Shaping a Nanobody Against a Bacterial Thioredoxin

The surface covered by this nanobody is a largely acidic patch of helices, strands and loops, with a few hydrophobic side chains among the carboxylates. It belongs to a thioredoxin from an unclassified Ruminococcus. All structures and binding effects here are computed, and none is measured.

Target sequence: MDEIELFAENFHEEVIDSELPVLIDFWAPWCGPCRAAAPAVAELAEELAELAEELAGRAKVCKVNVDEAPELASEFEVMNIPTFMVFKDGECIGREVGFRGKNSLTALLGL

Starting nanobody: DVQLVESGGGLVQPGGSLRLSCAASESVSRFNGMAWYRQGPGEQRELVAVIYSRGLTDYADSVKGRFTISRDNAKNMVYLLMSNLRPEDTAVYYCNRGRKGPWGQGTQVTVSS

Folding the sequences together gives this model.
Amino acid sequence: MDEIELFAENFHEEVIDSELPVLIDFWAPWCGPCRAAAPAVAELAEELAELAEELAGRAKVCKVNVDEAPELASEFEVMNIPTFMVFKDGECIGREVGFRGKNSLTALLGL
Amino acid sequence: DVQLVESGGGLVQPGGSLRLSCAASESVSRFNGMAWYRQGPGEQRELVAVIYSRGLTDYADSVKGRFTISRDNAKNMVYLLMSNLRPEDTAVYYCNRGRKGPWGQGTQVTVSS
Repeated sequence: MDEIELFAENFHEEVIDSELPVLIDFWAPWCGPCRAAAPAVAELAEELAELAEELAGRAKVCKVNVDEAPELASEFEVMNIPTFMVFKDGECIGREVGFRGKNSLTALLGL
Repeated sequence: DVQLVESGGGLVQPGGSLRLSCAASESVSRFNGMAWYRQGPGEQRELVAVIYSRGLTDYADSVKGRFTISRDNAKNMVYLLMSNLRPEDTAVYYCNRGRKGPWGQGTQVTVSS
């Protein structure tokens, strides 16, 4: 598992204080399109983790289960799932509602 | 670049209270969040409290229930109300958006009898 699960308690450390860009997948278990996207998101997380071990890391992949951390979904005004957000240097620099393929997420990260 | 100036520190007895202030050169409502960090003698800087743009807050376990972060968007201020202070809270306190800096000079809090 190379994806990091986010809650209010670790969001600042894992996302805002991150040295790397962070892709966040806002999802829920009852969401069909989220489940359809999950293999691609997991594959991306795995690829980025392998690069970090062999080369300088390029990005982190995190997830927010909106049922388990509704305060984060509320804080970032996530109205539809899946929603993907990219944070860099403590700022949200990209946001995509719906899953449009792994290449779209790579582009959102600036890779 | 935003400039951040910390103030309100001082010498206080155990059990006492202080309110720290952070003055920002830009509107604090423009940031995803603002945080207080502290650095004790010989220690790494640690996150103490955070407040996000829509009001979600969180705290380090060591200060939970004793410290309160707040903000005043009209004055471009972020505050840290510290109560029931302990000697372990002695540190230089800094406000920032995140750990990368730039850092201000901070404000010294010393808790001693």

Numbering runs sequentially along each chain and follows no antibody scheme. Replaced residues belong to the binder, and the partners they contact belong to the target. Each candidate is compared with the parent sequence, the best design up to that point.

The first candidate is Asp58His, in CDR2, where the aspartate only grazes the target's Ala8 and Glu9. The replacement is predicted to stabilize the complex and enters the parent sequence. Histidine packs against Glu9 and hydrogen-bonds to its backbone, and removing a negative charge beside this glutamate probably helps too.

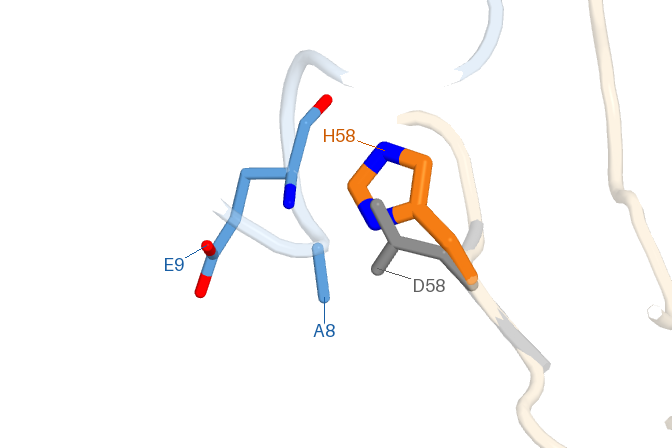
Asp58His near Ala8 and Glu9, with the old side chain gray, the new one orange and target residues blue. Throughout, dashed lines are the polar contacts of just the one model drawn; the text counts only contacts that most of the models share.

Arg54Tyr/Gly98Asp alters an arginine that forms a salt bridge with Glu77 and hydrogen bonds with Ser74 and Glu75, and a CDR3 glycine that brushes Ile16 and Asp17. The calculation strongly disfavors the pair and finds no reliable binding position. Losing the salt bridge and placing an acid near Asp17 are both plausible causes.

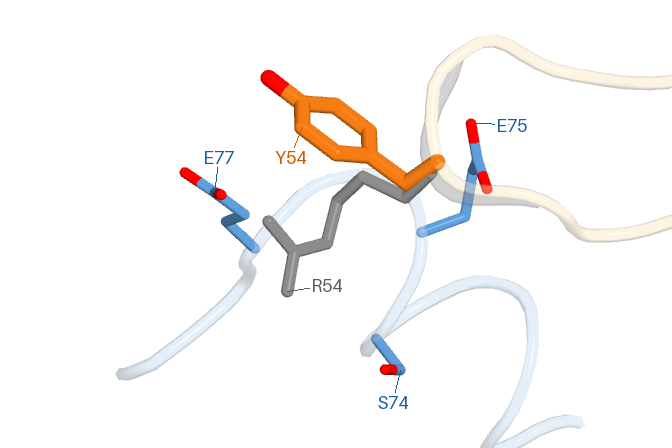
Arg54Tyr with target Ser74, Glu75 and Glu77.

In Asn32Gln/Ser53Arg, the CDR1 asparagine touches Phe87 and bonds to the Gly90 backbone, while the serine bonds to Glu75. This candidate is expected to be a stronger binder and becomes the parent sequence. Glutamine keeps Phe87 and adds packing and a backbone hydrogen bond with Glu91. Arginine retains only the backbone bond to Glu75, though its charge may suit the acidic surroundings. Neither can be credited separately.

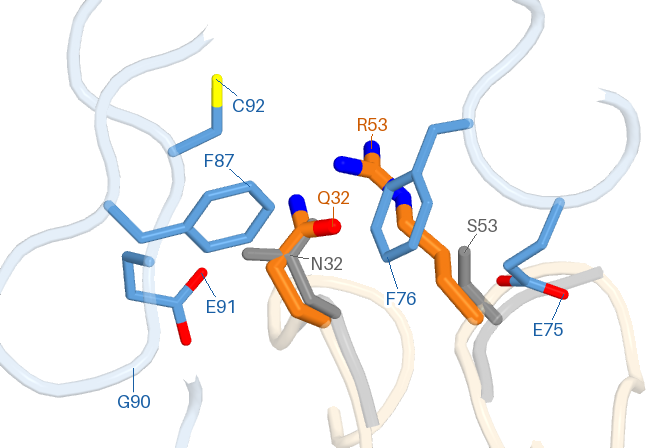
Asn32Gln/Ser53Arg with target Glu75, Phe87, Gly90 and Glu91.

Tyr52Ser/Arg53Tyr changes that arginine along with a tyrosine that lies against Phe11 and Glu75 and bonds to the His12 backbone. The result is far inferior by the score, with no dependable model of the complex. Serine is probably too small to fill the ring's place.

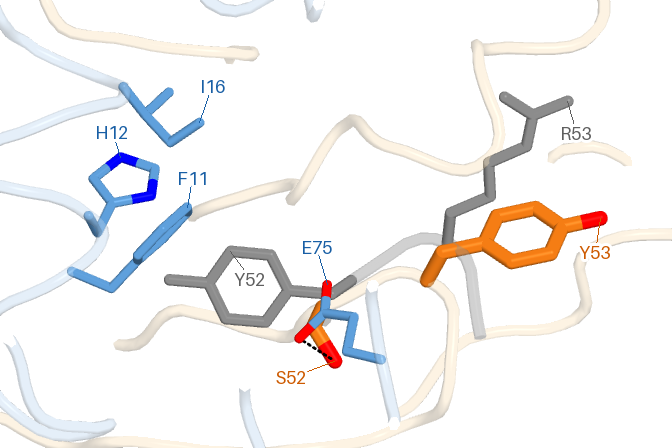
Tyr52Ser/Arg53Tyr with target Phe11, His12, Ile16 and Glu75.

Arg53Tyr is then tried alone, at a residue that holds Glu75 only through its backbone. The score is essentially unchanged, and the parent sequence stays. The backbone bond survives while CDR1 trades some contacts for others. This tolerance points to the loss of binder Tyr52 as the previous candidate's problem.

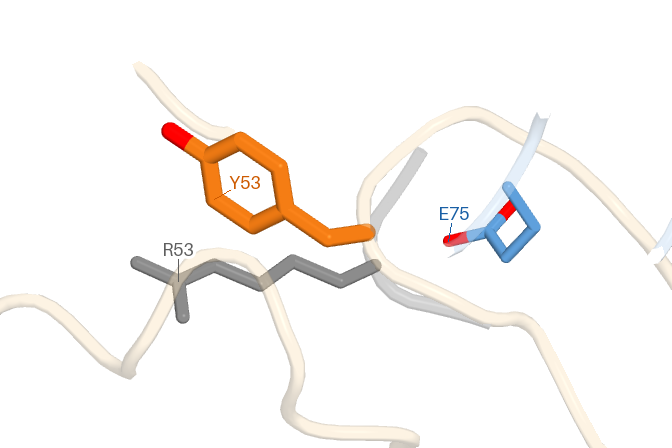
Arg53Tyr beside target Glu75.

Leu56Met/Arg99Pro replaces a leucine resting on Glu71 and Glu75 and an arginine that grips Asp17 by a salt bridge and a backbone hydrogen bond. The pair is expected to hurt. Methionine keeps the leucine's contacts and adds Leu72. Proline touches Ile16 and Asp17 but has neither a charge nor a backbone NH, making the lost polar bonds the likelier cause.

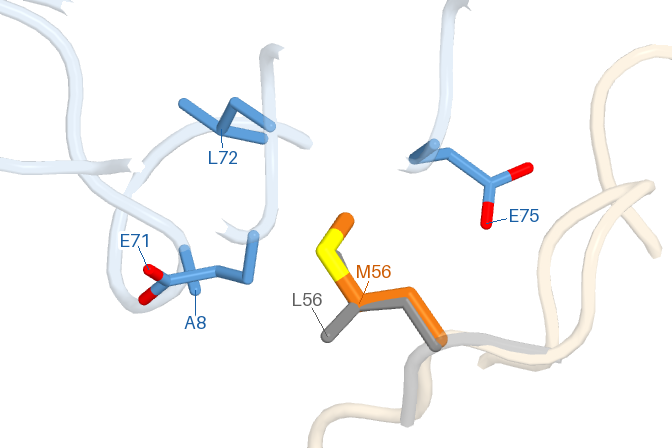
Leu56Met with target Glu71, Leu72 and Glu75.

Leu56Phe/Arg99His revisits the same two residues and their contacts. It is predicted to destabilize the complex. Phenylalanine additionally reaches Ala8, and histidine hydrogen-bonds to Asp17 without forming a salt bridge. Both candidates give up that charge pair, which suggests it matters, although position 56 may share the blame.

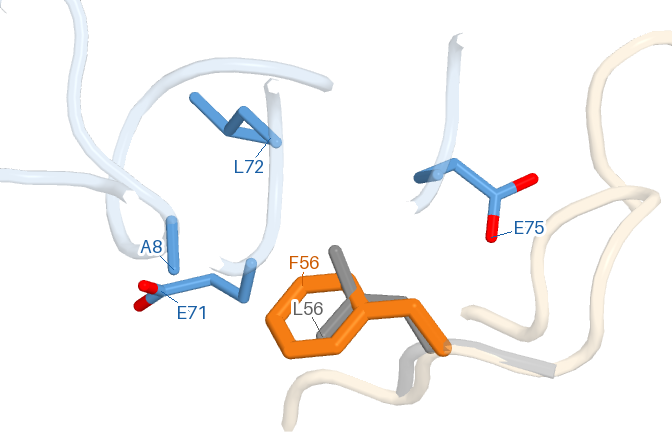
Leu56Phe with target Ala8, Glu71 and Glu75.

Val50Ile/Arg54Lys involves a valine lying against His12 and the arginine paired with Glu77. The calculation shows no real preference, so neither replacement is kept. Isoleucine extends to Ile16, and lysine preserves the salt bridge, suggesting that either positive side chain serves at position 54.

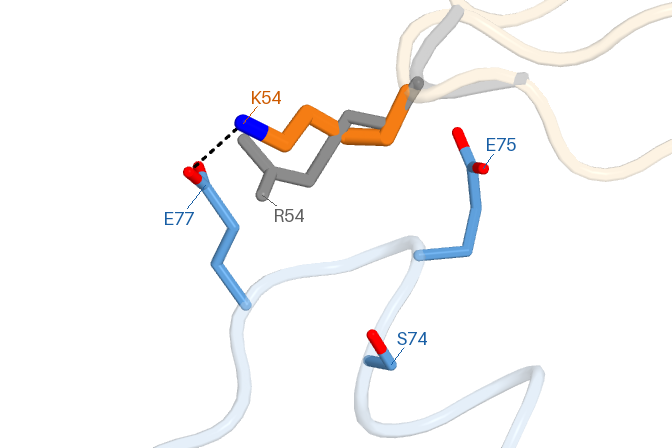
Arg54Lys with target Ser74, Glu75 and Glu77.

Phe31Ser removes a CDR1 ring that scarcely meets Glu91. Predicted binding is about the same, and phenylalanine stays. Serine gains a hydrogen bond to Glu91, but such a bond may do little more than replace one to water.

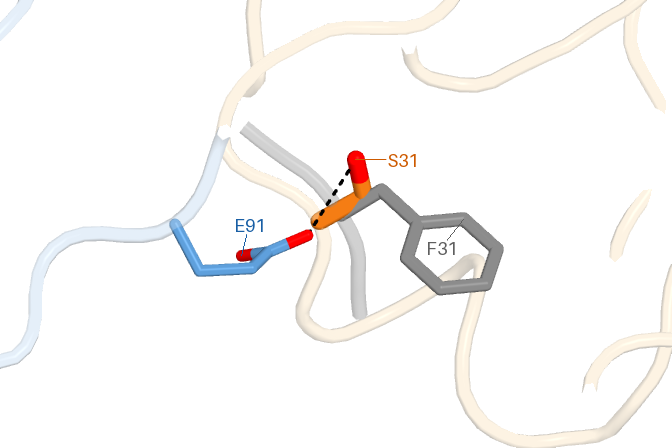
Phe31Ser beside target Glu91.

Arg53Tyr/Leu56Arg changes two residues whose backbones bond to Glu75, the leucine also packing on Glu71 and Glu75. A much weaker binder is expected, and no trustworthy placement emerges. Because Arg53Tyr alone is neutral, suspicion falls on Leu56Arg, despite the nearby acids.

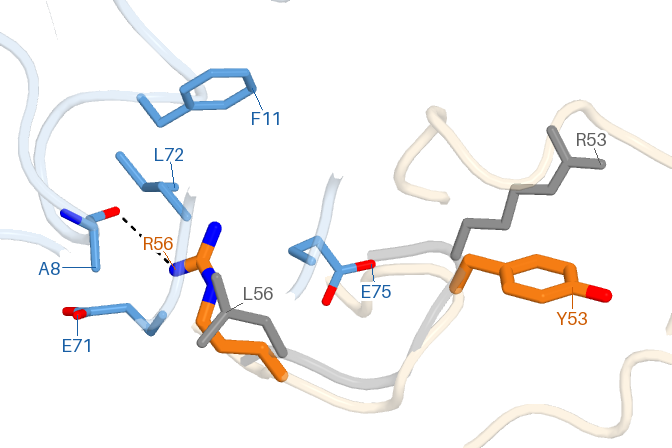
Arg53Tyr/Leu56Arg with target Glu71, Leu72 and Glu75.

Gly33Ala/Gly101Tyr adds side chains in CDR1 and CDR3, where neither glycine makes a persistent contact. The calculation strongly favors this candidate, which becomes the parent sequence. Alanine packs against Ile16, while tyrosine lies on Asp89 and bonds to its backbone. Binder Ala35 and Tyr37 also gain packing on target His12. The pair probably fills unused space and may stiffen the loops, but the individual shares are unknown.

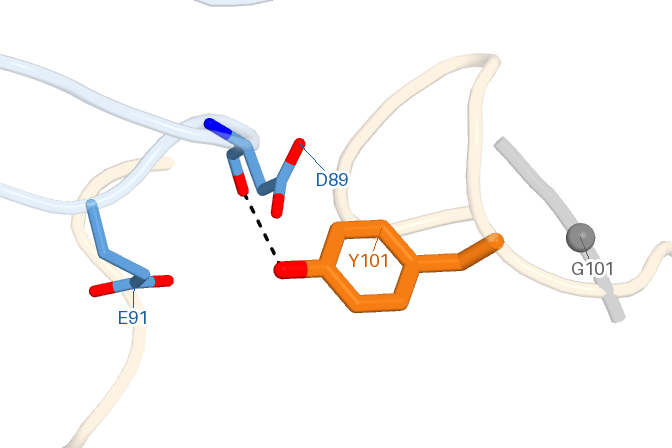
Gly101Tyr with target Asp89 and Glu91.

Tyr101Trp enlarges the ring that rests on Asp89. It is expected neither to help nor to hurt, so tyrosine remains. Tryptophan makes the same packing contact and hydrogen bond, suggesting that either polar aromatic residue fits.

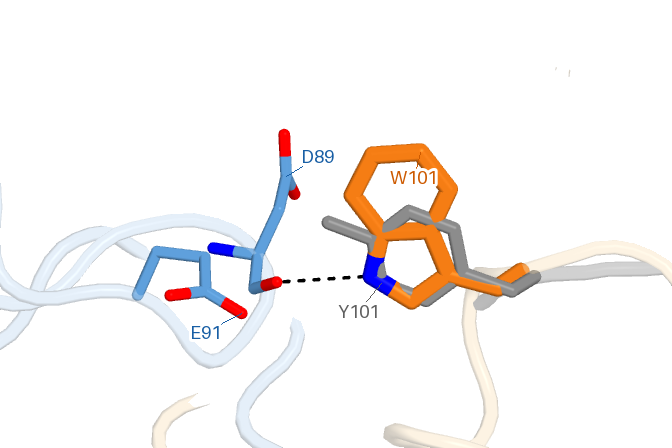
Tyr101Trp with target Asp89 and Glu91.

In Arg30Lys/Gln32Thr, the arginine only skims Glu91, whereas the glutamine packs on Phe87, Gly90 and Glu91 and bonds to Glu91 through its backbone. The candidate scores level with the parent sequence and is set aside. Lysine remains peripheral. Threonine shifts its packing to Ile16 and Phe76 and hydrogen-bonds with Gly90 and Glu91, apparently an even trade.

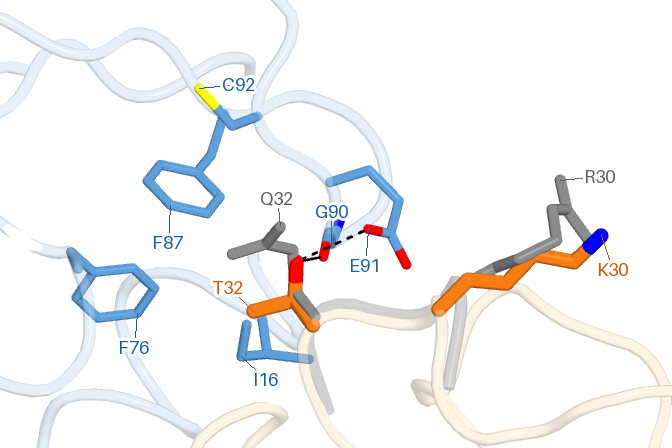
Arg30Lys/Gln32Thr with target Ile16, Phe76, Gly90 and Glu91.

Gly55Ser/Leu56Arg alters neighbors that both make backbone bonds to Glu75, the leucine also covering Glu71. It is predicted to destabilize the complex greatly. Arginine bonds to Glu71 and Ser74, but both backbone bonds to Glu75 disappear, and binder Tyr52 loses its hold on target His12 and Ile16. The loop seems to be displaced. Both candidates carrying Leu56Arg fare badly, though it is never tested alone.

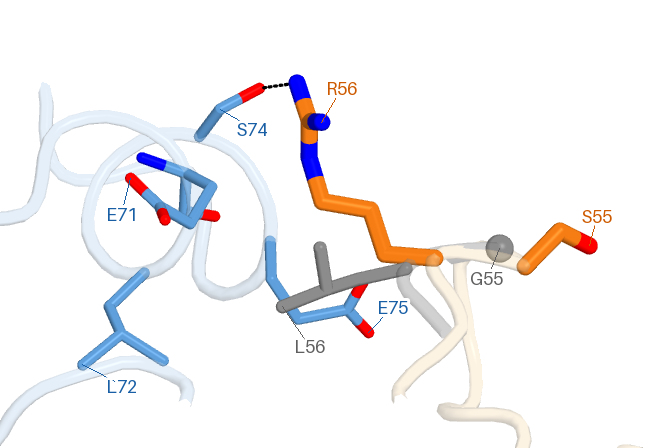
Gly55Ser/Leu56Arg with target Glu71, Ser74 and Glu75.

Val50Thr/Tyr52Thr replaces the valine on His12 and the tyrosine that now spans Phe11, His12, Ile16 and Glu75. It is far inferior by the score and yields no convincing complex. As with serine, a small residue at position 52 probably leaves a gap, and the added polarity at position 50 may compound it.

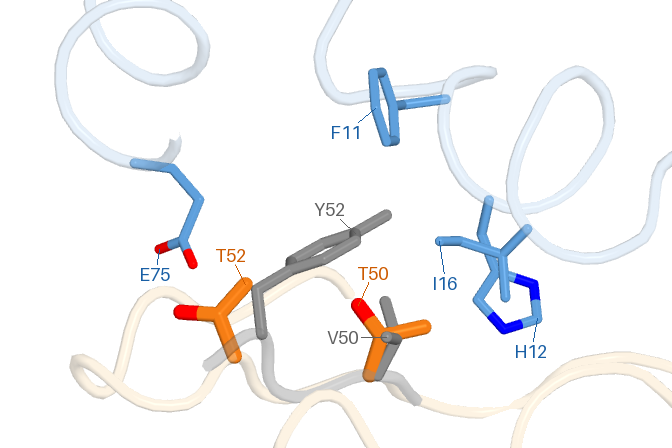
Val50Thr/Tyr52Thr laid onto the parent's pose, with target Phe11, His12, Ile16 and Glu75.

Gln32Leu puts a hydrocarbon in place of the glutamine that contacts Phe87, Gly90 and Glu91. This single replacement is expected to give a weaker binder. Leucine reaches Ile16 and Phe76, but the backbone bond to Glu91 is lost. Threonine reaches the same residues and keeps that bond without penalty, so polar contact appears to matter here.

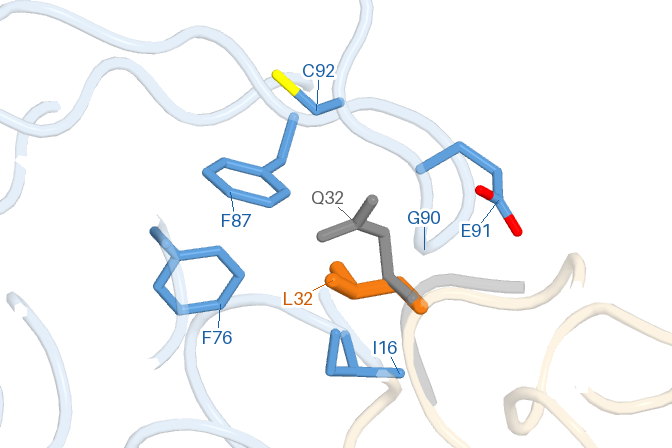
Gln32Leu with target Ile16, Phe76, Phe87 and Glu91.

Phe31Ile/Gln32Leu combines that replacement with one at the ring bordering Glu91. The calculation disfavors it as well. Isoleucine hardly touches the target, and although leucine now packs on Glu91, the hydrogen bond is still missing, which probably explains the result.

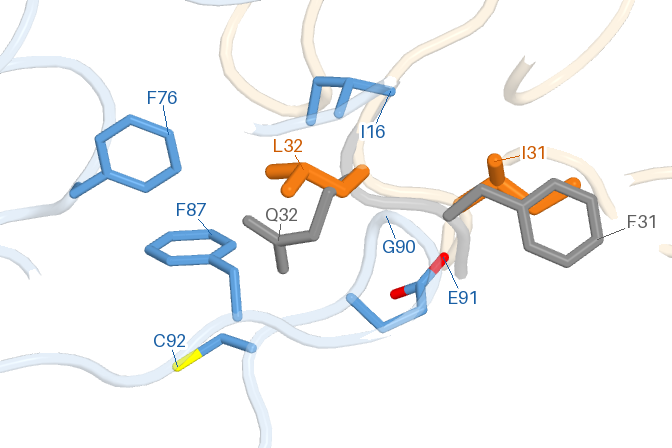
Phe31Ile/Gln32Leu with target Ile16, Phe76, Phe87 and Glu91.

Phe31Gly/His58Val removes the same ring and changes the histidine lying against Ala8 and Glu9. The pair is expected to hurt. Valine touches only Ala8, and binder Tyr37 loses its hydrogen bond to target His12. The lost Glu9 contact may be responsible, though glycine could also loosen CDR1.

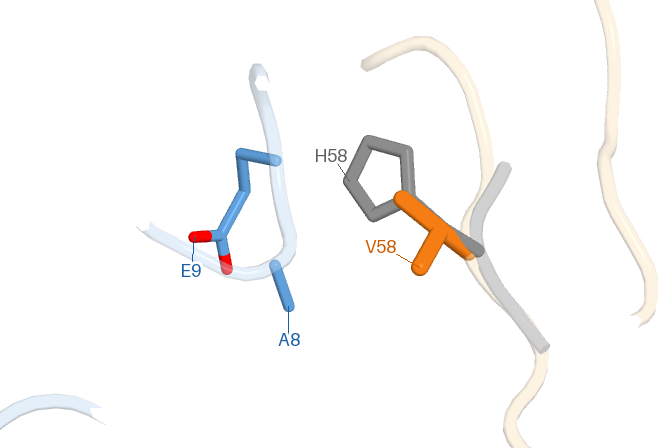
His58Val with target Ala8 and Glu9.

The best design therefore carries Asn32Gln/Gly33Ala/Ser53Arg/Asp58His/Gly101Tyr. It is expected to be a much stronger binder than the starting nanobody, and its interface is modelled with confidence.

Final nanobody: DVQLVESGGGLVQPGGSLRLSCAASESVSRFQAMAWYRQGPGEQRELVAVIYRRGLTHYADSVKGRFTISRDNAKNMVYLLMSNLRPEDTAVYYCNRGRKYPWGQGTQVTVSS

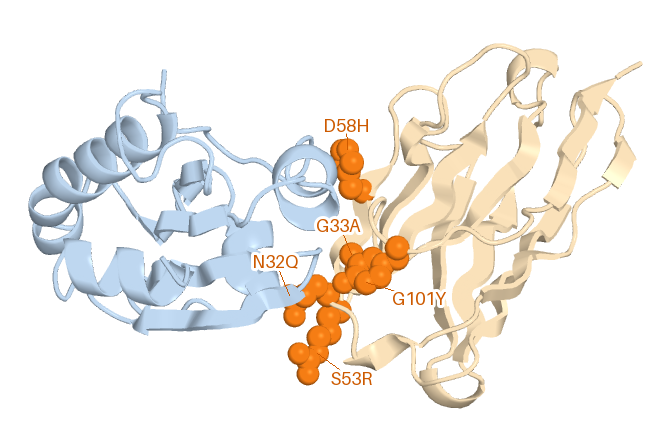
The final complex, with the target pale blue, the binder pale orange and side chains that differ from the start as orange spheres.

The predictions favor a binder that covers the target's Phe11, His12 and Ile16 closely, using tyrosine at position 52 supported by Ala33, Ala35, Tyr37, Leu47 and Val50. Backbone groups at binder positions 53 to 56 hold target Glu75, with Gly55 and Leu56 best left in place. Around this core, positive side chains at 54, 97, 99 and 100 pair with target Glu77, Glu91, Asp17 and Asp89, respectively. The calculation also prefers glutamine or threonine at 32, histidine at 58, and tyrosine or tryptophan at 101, while positions 30, 31 and 53 allow some variety.

The changes to avoid, by these predictions, are shrinking Tyr52, putting leucine at 32 and, on the evidence of paired replacements, removing the charge at 54 or 99 or placing arginine at 56. Even on this acidic surface, positive charge appears useful only where it leaves the packing and backbone hydrogen bonds intact.